Interviewer: The target is a bacterial protein known as Phage-related protein.

Its sequence is: MKLIQWLGSSRTDVRAFPEDARIDAGWQLELVQRGEDPDDWKPMPTIDPGVREIRIREASGAFRIIYLATFEDRVLVLHAFQKKTQVTPKKDIELASQRLKRWRREI

The starting nanobody, numbered sequentially along its chain, is: EVQLVESGGGLVQPGGSLTLSCAASGFTFSGLLVAWYRQAPGKKRELVAFISGSGKIRYMDSVKGRFTISRDNAKNSVYLQMNSLRAEDTAVYYCAAMADFFSPASWGQGTLVTVSS

Co-folded model of the target and the binder:
């Protein structure tokens, strides 16, 4: 089972989700750790060809987790946030991209 | 000093039922996410179902409609009711309590379920 590597504040951000969203996030990430697809996701090729966005829907709102799991031994969680508009903010896409670029320079 | 004990495993015919129990000693489950996992021979351990402290429940697709997870915080226990058992449900079943999300703090020793005619 792959280990989660949390980039930047991503762990703290998931922990700050409302309880139902946080628990759903955990279940989806457990699937990814086993090499399976989350229940609801889309590709994020503007960040990197293998990057995906997990989509979580709760009564409290819509939540997103941007991750990369093309490795055998780990899942990178790049960014987690609540989606407050129909359009994914450019700021969130750029933050995830910056975190991935930094991680790659440091390995 | 902190222990999880699974019980209720055994040999059962296809179509039969079993109830598994997971009891904590030395700590309480209250507020913790508890999950059932299973491991068939030669396979990786897989998530079967979980129940949160607030009662949120999820099942893997292959057991939906056949398995029911529940918790009794007064007894510090979580249960897995397994109905309509099939040969592919044969596995060692483990319960786990989560310390941080998705990182098990404790595992039980496992209880064997064998479904065979």
């Amino acid at each position: 089972m792959k280990l989660i590597q949390w980039l930047g504040s991503s762990r703290t951000d998931v922990r700050a989700f409302p309880e139902d969203a946080r628990i759903d996030a955990g279940w989806q990430l457990e699937l990814v750790q086993r090499g399976e697809d989350p229940d609801d996701w889309k590709p994020m090729p503007t960040i990197d060809p293998g990057v995906r966005e997990i989509r979580i829907r709760e009564a409290s709102g819509a939540f997103r987790i941007i991750y990369l799991a093309t490795f055998e031994d780990r899942v990178l969680v790049l960014h987690a946030f609540q989606k407050k508009t129909q359009v994914t903010p450019k700021k969130d896409i750029e933050l995830a991209s910056q975190r991935l670029k930094r991680w790659r320079r440091e390995i | 000093e902190v222990q999880l004990v699974e019980s209720g495993g055994g040999l059962v015919q296809p179509g039969g039922s079993l109830t598994l129990s997971c009891a904590a000693s030395g700590f309480t489950f209250s507020g913790l996410l508890v999950a059932w996992y299973r491991q068939a021979p030669g396979k990786k351990r897989e998530l079967v179902a979980f129940i949160s402290g607030s009662g949120k429940i999820r099942y893997m697709d292959s057991v939906k409609g056949r398995f029911t997870i529940s918790r009794d915080n007064a007894k510090n226990s979580v249960y897995l009711q397994m109905n309509s058992l099939r040969a592919e449900d044969t596995a060692v079943y483990y319960c786990a309590a989560m310390a941080d999300f998705f990182s098990p703090a404790s595992w039980g020793q496992g209880t064997l379920v064998t479904v065979s005619s």

Designer: All the structures and binding effects we discuss are computed predictions, not laboratory measurements.

Interviewer: The first step makes K56R and F102R in the binder. Do they cost us anything in binding to the target?

Designer: Yes, predicted binding drops. K56R keeps a positive charge in the CDR2 loop, while F102R replaces an aromatic ring in CDR3 with a charged group. Neither design has a reliable placement on the target, so contacts cannot explain the drop. The starting design remains our baseline.

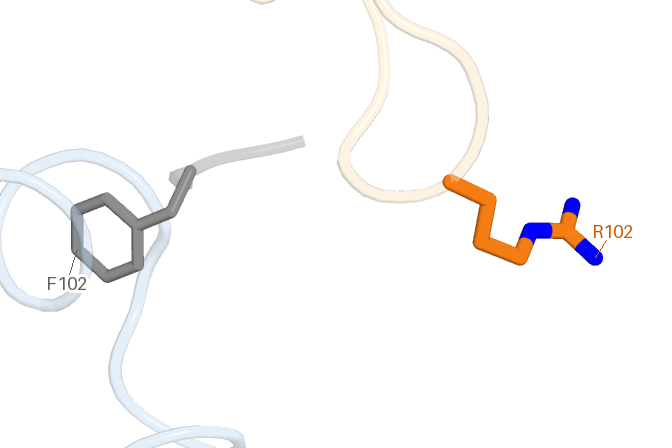
Close-up of binder mutation F102R, with the old side chain gray and the new one orange; target residues, blue in close-ups, are too distant to appear here. Each close-up shows one of several predicted models, with close polar atoms joined by dashes; the text counts only contacts that most of the models share.

Interviewer: Would D100G with F101R hurt the binder's grip on the target?

Designer: Yes, it is expected to weaken binding. CDR3 loses an acid and a ring, becoming more positive and probably more flexible. Where the loop meets the target is uncertain both before and after, and we keep neither mutation.

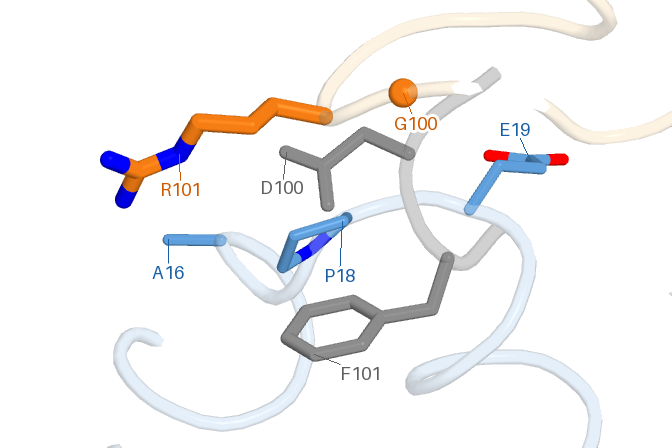
Binder mutations D100G and F101R, with target residues A16, P18 and E19.

Interviewer: Does the variant with S54M and K56R outperform the baseline at binding?

Designer: No, it is predicted to underperform. In CDR2, a small hydroxyl side chain becomes a long nonpolar one, and lysine again becomes arginine. There are no dependable contacts to compare. K56R has not appeared alone, so we cannot single it out.

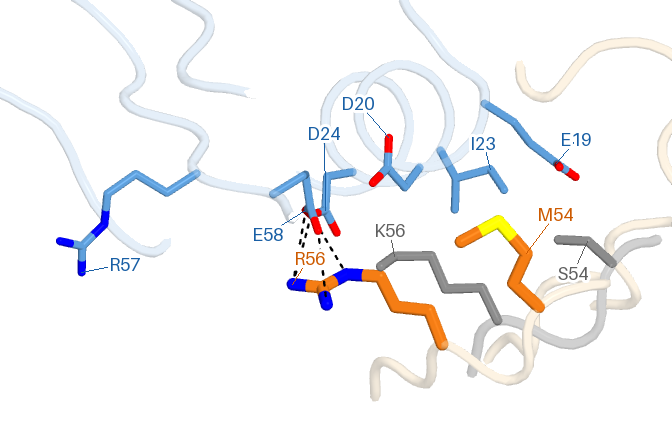
Binder mutations S54M and K56R, with target residues including E19, D20, I23 and D24.

Interviewer: Do R58N and F101D cost us any binding?

Designer: Yes, some modelled binding is lost. Removing a positive charge from CDR2 and replacing a CDR3 ring with an acid makes the binder more negative. Its position on the target stays unresolved, and so does the cause of the loss.

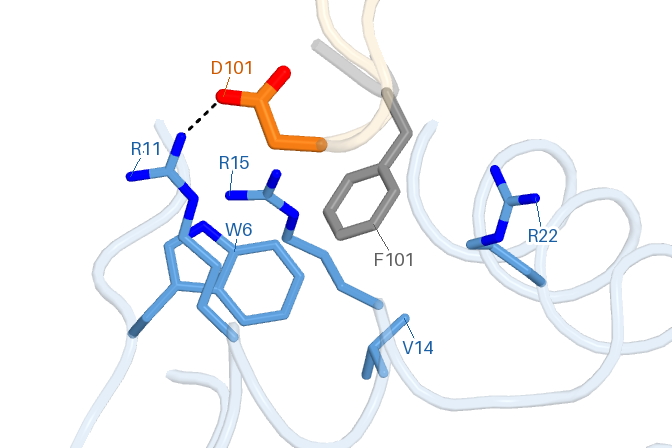
Binder mutation F101D, with target residues including W6, R11, R15 and R22.

Interviewer: Would pairing K56S with R58N loosen the binder's hold?

Designer: Yes, the prediction is a weaker hold. Both mutations exchange long, positive CDR2 side chains for shorter, neutral ones. That charge may be useful, but neither structure is certain enough to identify a partner for it.

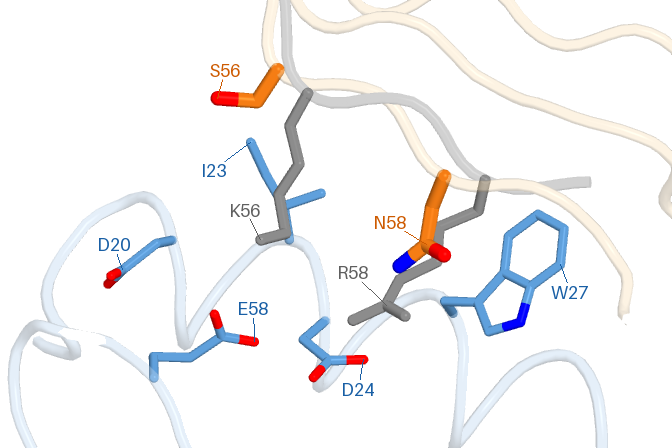
Binder mutations K56S and R58N, with target residues including D20, D24 and W27.

Interviewer: Does L33F with F102E bind better than the baseline?

Designer: No, they are predicted to perform alike. Unlike the baseline, though, this variant settles into a credible position. Binder F33, in CDR1, rests against target E19 and I23, and binder E102 forms a salt bridge, a pairing of opposite charges, with target R11. Plausible contacts need not mean an improvement, and the baseline stays.

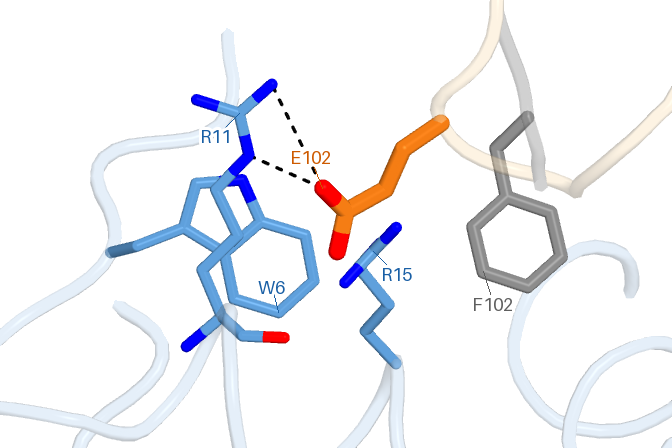
Binder mutation F102E, with target residues W6, R11 and R15.

Interviewer: Is there a binding cost to D100A and F102L?

Designer: Yes, computed binding falls. CDR3 gives up an acid, and position 102 stays hydrophobic but loses its flat ring. The modelled complex is too uncertain to say which change matters.

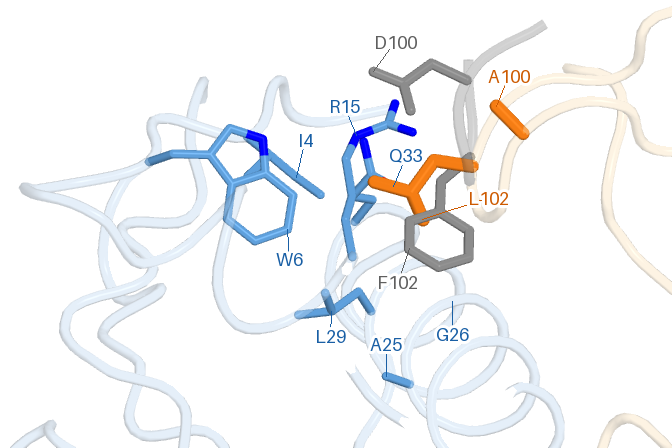
Binder mutations D100A and F102L, with target residues including W6, R15 and L29.

Interviewer: Would L33I and F101H hurt the grip?

Designer: Yes, they are predicted to weaken it. Isoleucine moves the branch of a CDR1 side chain closer to the backbone, and histidine gives CDR3 a smaller, more polar ring. No trustworthy contacts account for the result.

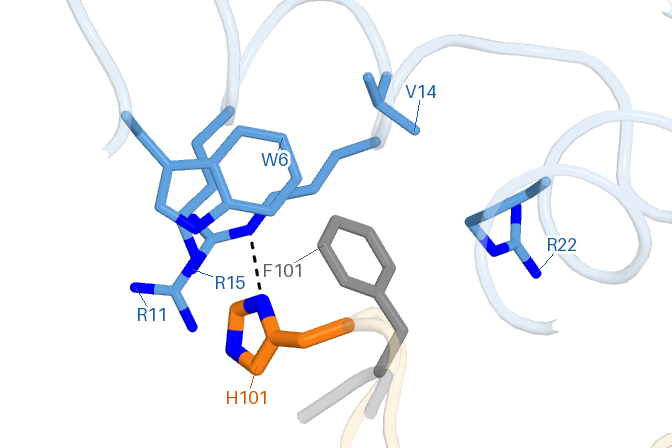
Binder mutation F101H, with target residues including W6, V14 and R22.

Interviewer: Does the variant carrying D100Y and F102R outperform the baseline?

Designer: No, its predicted binding is poorer. CDR3 gains a ring at one position, loses one at another and becomes more positive. The earlier steps that put arginine in this loop also fare worse, which suggests positive charge is unwelcome, though without a settled placement that is only an inference.

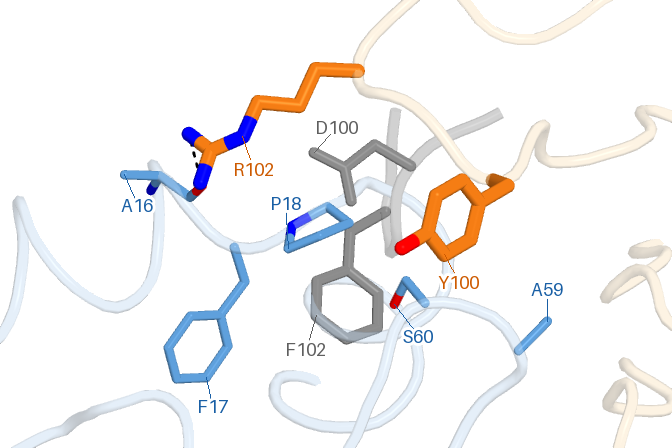
Binder mutations D100Y and F102R, with target residues including A16, F17 and P18.

Interviewer: Do we give up any binding with F50Y and F101L?

Designer: No, predicted binding holds about level. These are fairly conservative mutations, adding a hydroxyl to a CDR2 ring and keeping binder position 101 hydrophobic. Their contacts remain unclear, and with no gain we stay with the starting design.

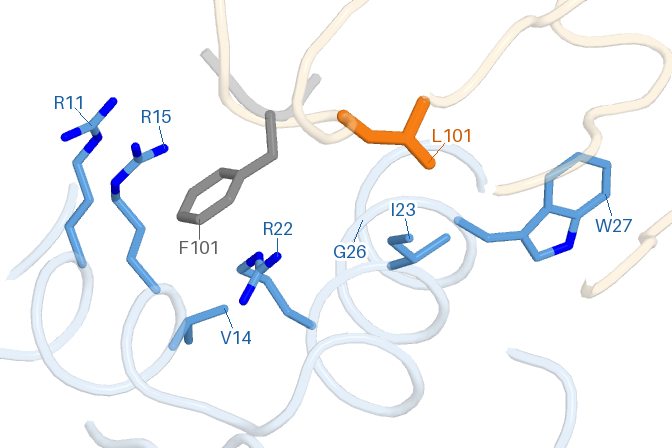
Binder mutation F101L, with target residues including I23, G26 and W27.

Interviewer: Would S52V with D100Q weaken the binder's hold?

Designer: Yes, it is expected to. Valine removes a hydrogen-bonding hydroxyl from CDR2, and glutamine leaves binder position 100 polar but uncharged. I cannot trace the loss to a contact, because neither design docks convincingly.

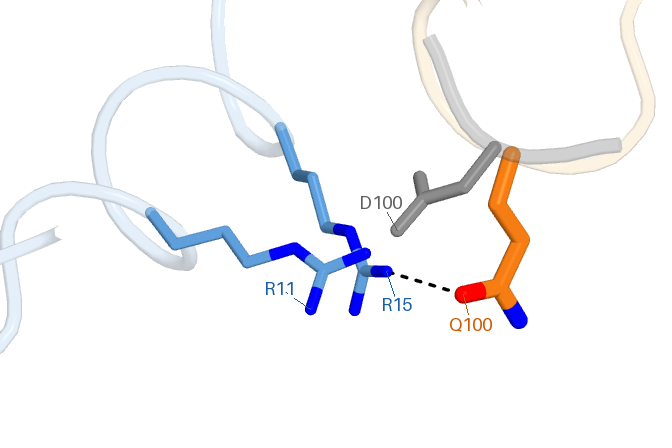
Binder mutation D100Q, with target residues R11 and R15.

Interviewer: Does F29I with S54T beat the baseline at binding?

Designer: Yes, it is predicted to outperform it by a wide margin. The binder now takes up a defined position, yet I29 in its CDR1 has no consistent target contact, and T54 in its CDR2 only grazes target E19. So little contact does not explain so large a gain. The mutations may favor loop shapes that let other residues engage, but neither is isolated. Both go into the new baseline.

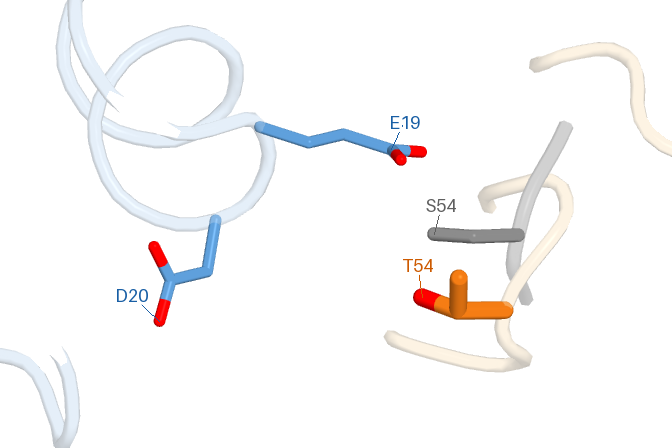
Binder mutation S54T, with target residues E19 and D20.

Interviewer: From that baseline, do F50A and F101Q cost us anything?

Designer: Yes, a great deal of predicted binding is lost. In the baseline, binder F50 lies against target I23 and W27, and binder F101 against target I23 and G26, all on a helix. With a tiny alanine and a polar glutamine there, the binder no longer has a reliable placement. Uncovering that nonpolar surface is a likely reason, and we keep neither mutation.

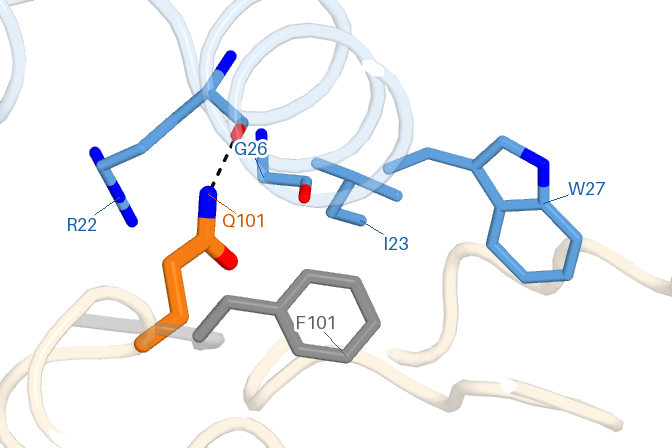
Binder mutation F101Q, with target residues R22, I23, G26 and W27.

Interviewer: Would T28S and F50V hurt the binder's grip?

Designer: No, they are predicted to improve it, and both join the baseline. Binder position 28, in CDR1, has no lasting target contact as either threonine or serine. At binder position 50, valine keeps the contact with target W27 but gives up the one with I23.

Interviewer: Does anything shift around them?

Designer: Binder E46, in the framework, gains a salt bridge with target R34, and binder S52 and T54 gain hydrogen bonds to target E19. Meanwhile binder L33 leaves target I23, and target R22 loses its salt bridge with binder D100 and its packing with binder F102. The smaller valine may let the binder reseat itself, though T28S could contribute too.

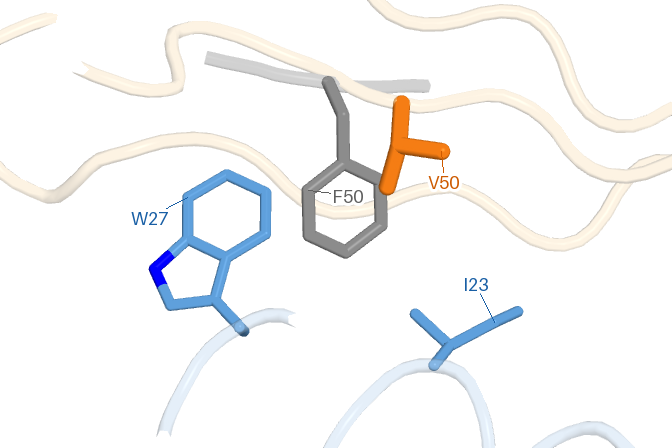
Binder mutation F50V, with target residues I23 and W27.

Interviewer: Does the variant with V50F and R58Q outperform this baseline?

Designer: No, it underperforms in the prediction, so the baseline stands. The restored binder F50 reaches target I23 as well as W27. Binder R58 forms salt bridges with target D24 and D39 and leans on W27, whereas neutral glutamine keeps only the W27 contact.

Elsewhere, binder L33 regains target I23, binder D100 regains target R22, and binder F102 adds a backbone hydrogen bond with target R15. But binder K44 and E46 lose their polar links to target R34, and binder S52 its hydrogen bond to target E19. The lost polar contacts probably outweigh the gains, although we cannot separate the two mutations.

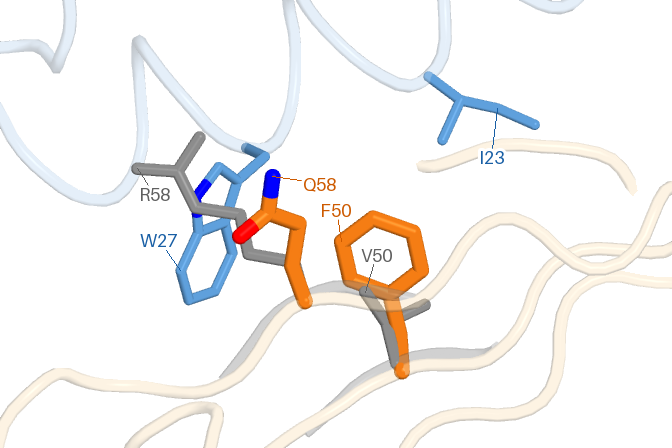
Binder mutations V50F and R58Q, with target residues I23 and W27.

Interviewer: Do R58I and F101S carry a cost in binding?

Designer: Yes, a large predicted one. Isoleucine cannot replace the salt bridges from binder R58 to target D24 and D39, and serine is too small to cover target I23 and G26 as binder F101 does. Either loss could explain why the variant has no clear placement. We discard both mutations.

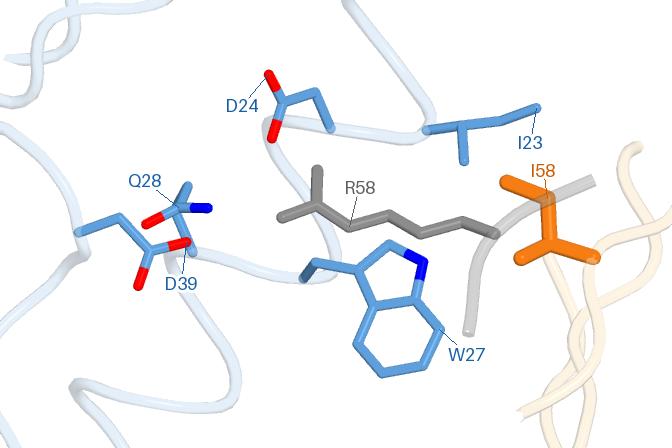
Binder mutation R58I, with target residues including D24, W27 and D39.

Interviewer: Would S52L with F101V hurt the hold on the target?

Designer: Yes, modelled binding weakens sharply, and the binder's position becomes uncertain. Leucine lacks the hydroxyl that lets binder S52 bond to target E19. Valine is hydrophobic, but may be too short to stand in for binder F101 over target I23 and G26. Glycine has no side chain, so it leaves a hollow on a helix that a ring can fill. The baseline is unchanged.

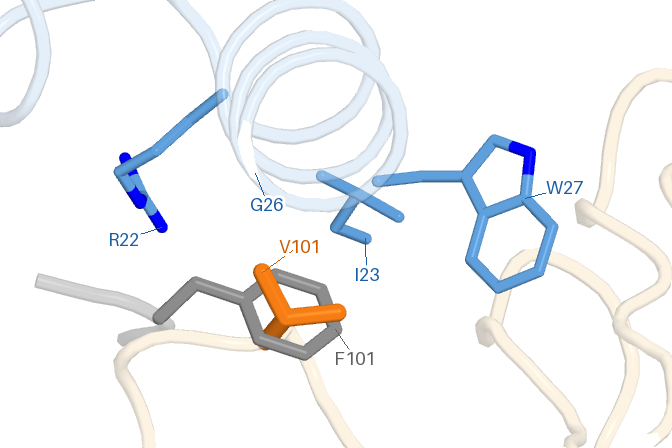
Binder mutation F101V, with target residues R22, I23, G26 and W27.

Interviewer: Does D100R with S103I bind better than the baseline?

Designer: No, it is predicted to bind far worse, and we drop it. In the baseline, target R15 takes a salt bridge from binder D100 and a hydrogen bond from binder S103. Arginine would probably repel it, and isoleucine offers no hydroxyl. That reasoning rests on the old contacts, since the variant's cannot be assigned reliably.

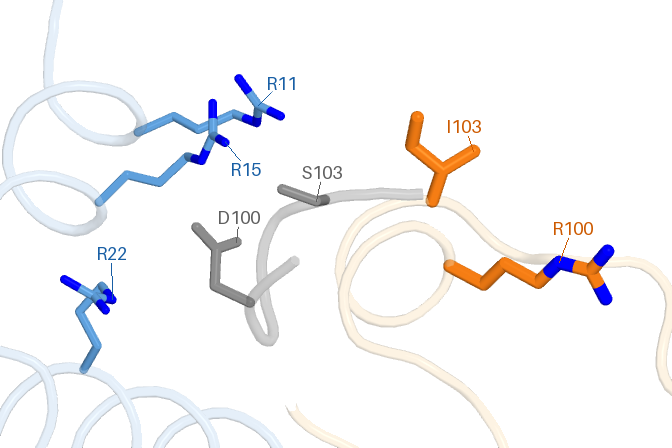
Binder mutations D100R and S103I, with target residues R11, R15 and R22.

Interviewer: Do R58G and F102Y cost us anything in binding?

Designer: Yes, predicted binding falls steeply, leaving no well-defined complex. Glycine removes the binder side chain that engages target D24, D39 and W27. Binder F102 nestles among target W6, V14, R15, A25, G26 and L29, with a backbone hydrogen bond to target R11. Tyrosine's hydroxyl may fit poorly in that largely nonpolar pocket, but R58G alone might account for the loss. Neither is kept.

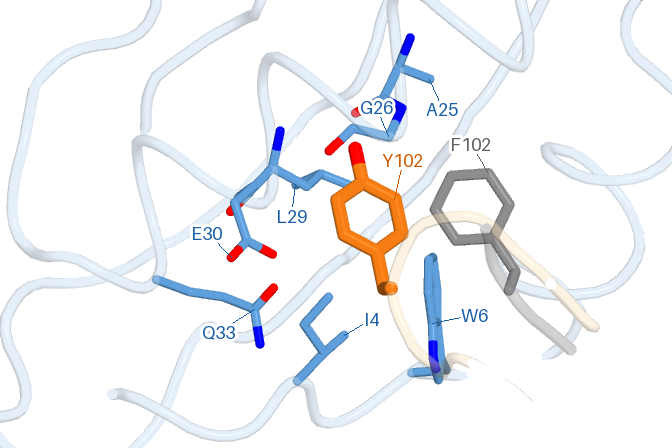
Binder mutation F102Y, with target residues including W6, A25, G26 and L29.

Interviewer: Which design comes out best overall?

Designer: The one carrying T28S, F29I, F50V and S54T. It is predicted to bind far better than the start, with moderate confidence in the modelled interface.

Its sequence is: EVQLVESGGGLVQPGGSLTLSCAASGFSISGLLVAWYRQAPGKKRELVAVISGTGKIRYMDSVKGRFTISRDNAKNSVYLQMNSLRAEDTAVYYCAAMADFFSPASWGQGTLVTVSS

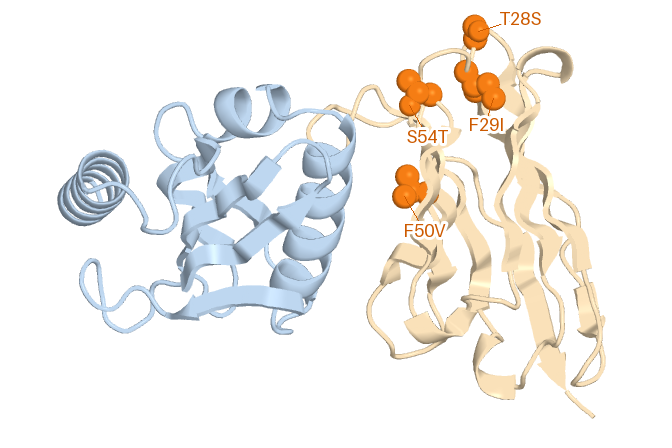
The whole final complex, with the target pale blue, the binder pale orange and the side chains that differ from the start shown as orange spheres.

Interviewer: What does this target want from a binder?

Designer: The predictions favor a hydrophobic center against the target's helices. Binder F102 fills the pocket around target W6, V14 and L29, binder F101 covers target I23 and G26, and binder L47 and V50 meet target W27. That points to phenylalanines at binder positions 101 and 102 and a compact nonpolar side chain at 50.

Around that center, they favor matched polar groups. Binder position 58 suits a long positive side chain for target D24 and D39. An acid at binder 100 and a hydroxyl at 103 hold target R15, while small hydroxyl side chains at binder 52 and 54 reach target E19, and binder K56 lies against target D20. The framework takes part too, with binder R45 pairing with target E30, and binder K44 and E46 with target R34. Binder S28 and I29 are worth retaining because they accompany predicted gains, even without steady contacts.

The predictions argue against shrinking the CDR3 rings or making them polar in this interface, adding arginine to that loop, removing the charge at binder 58, or replacing binder S52 and S103 with hydrophobic residues. Every step pairs two mutations, so each preference for a single position remains an inference.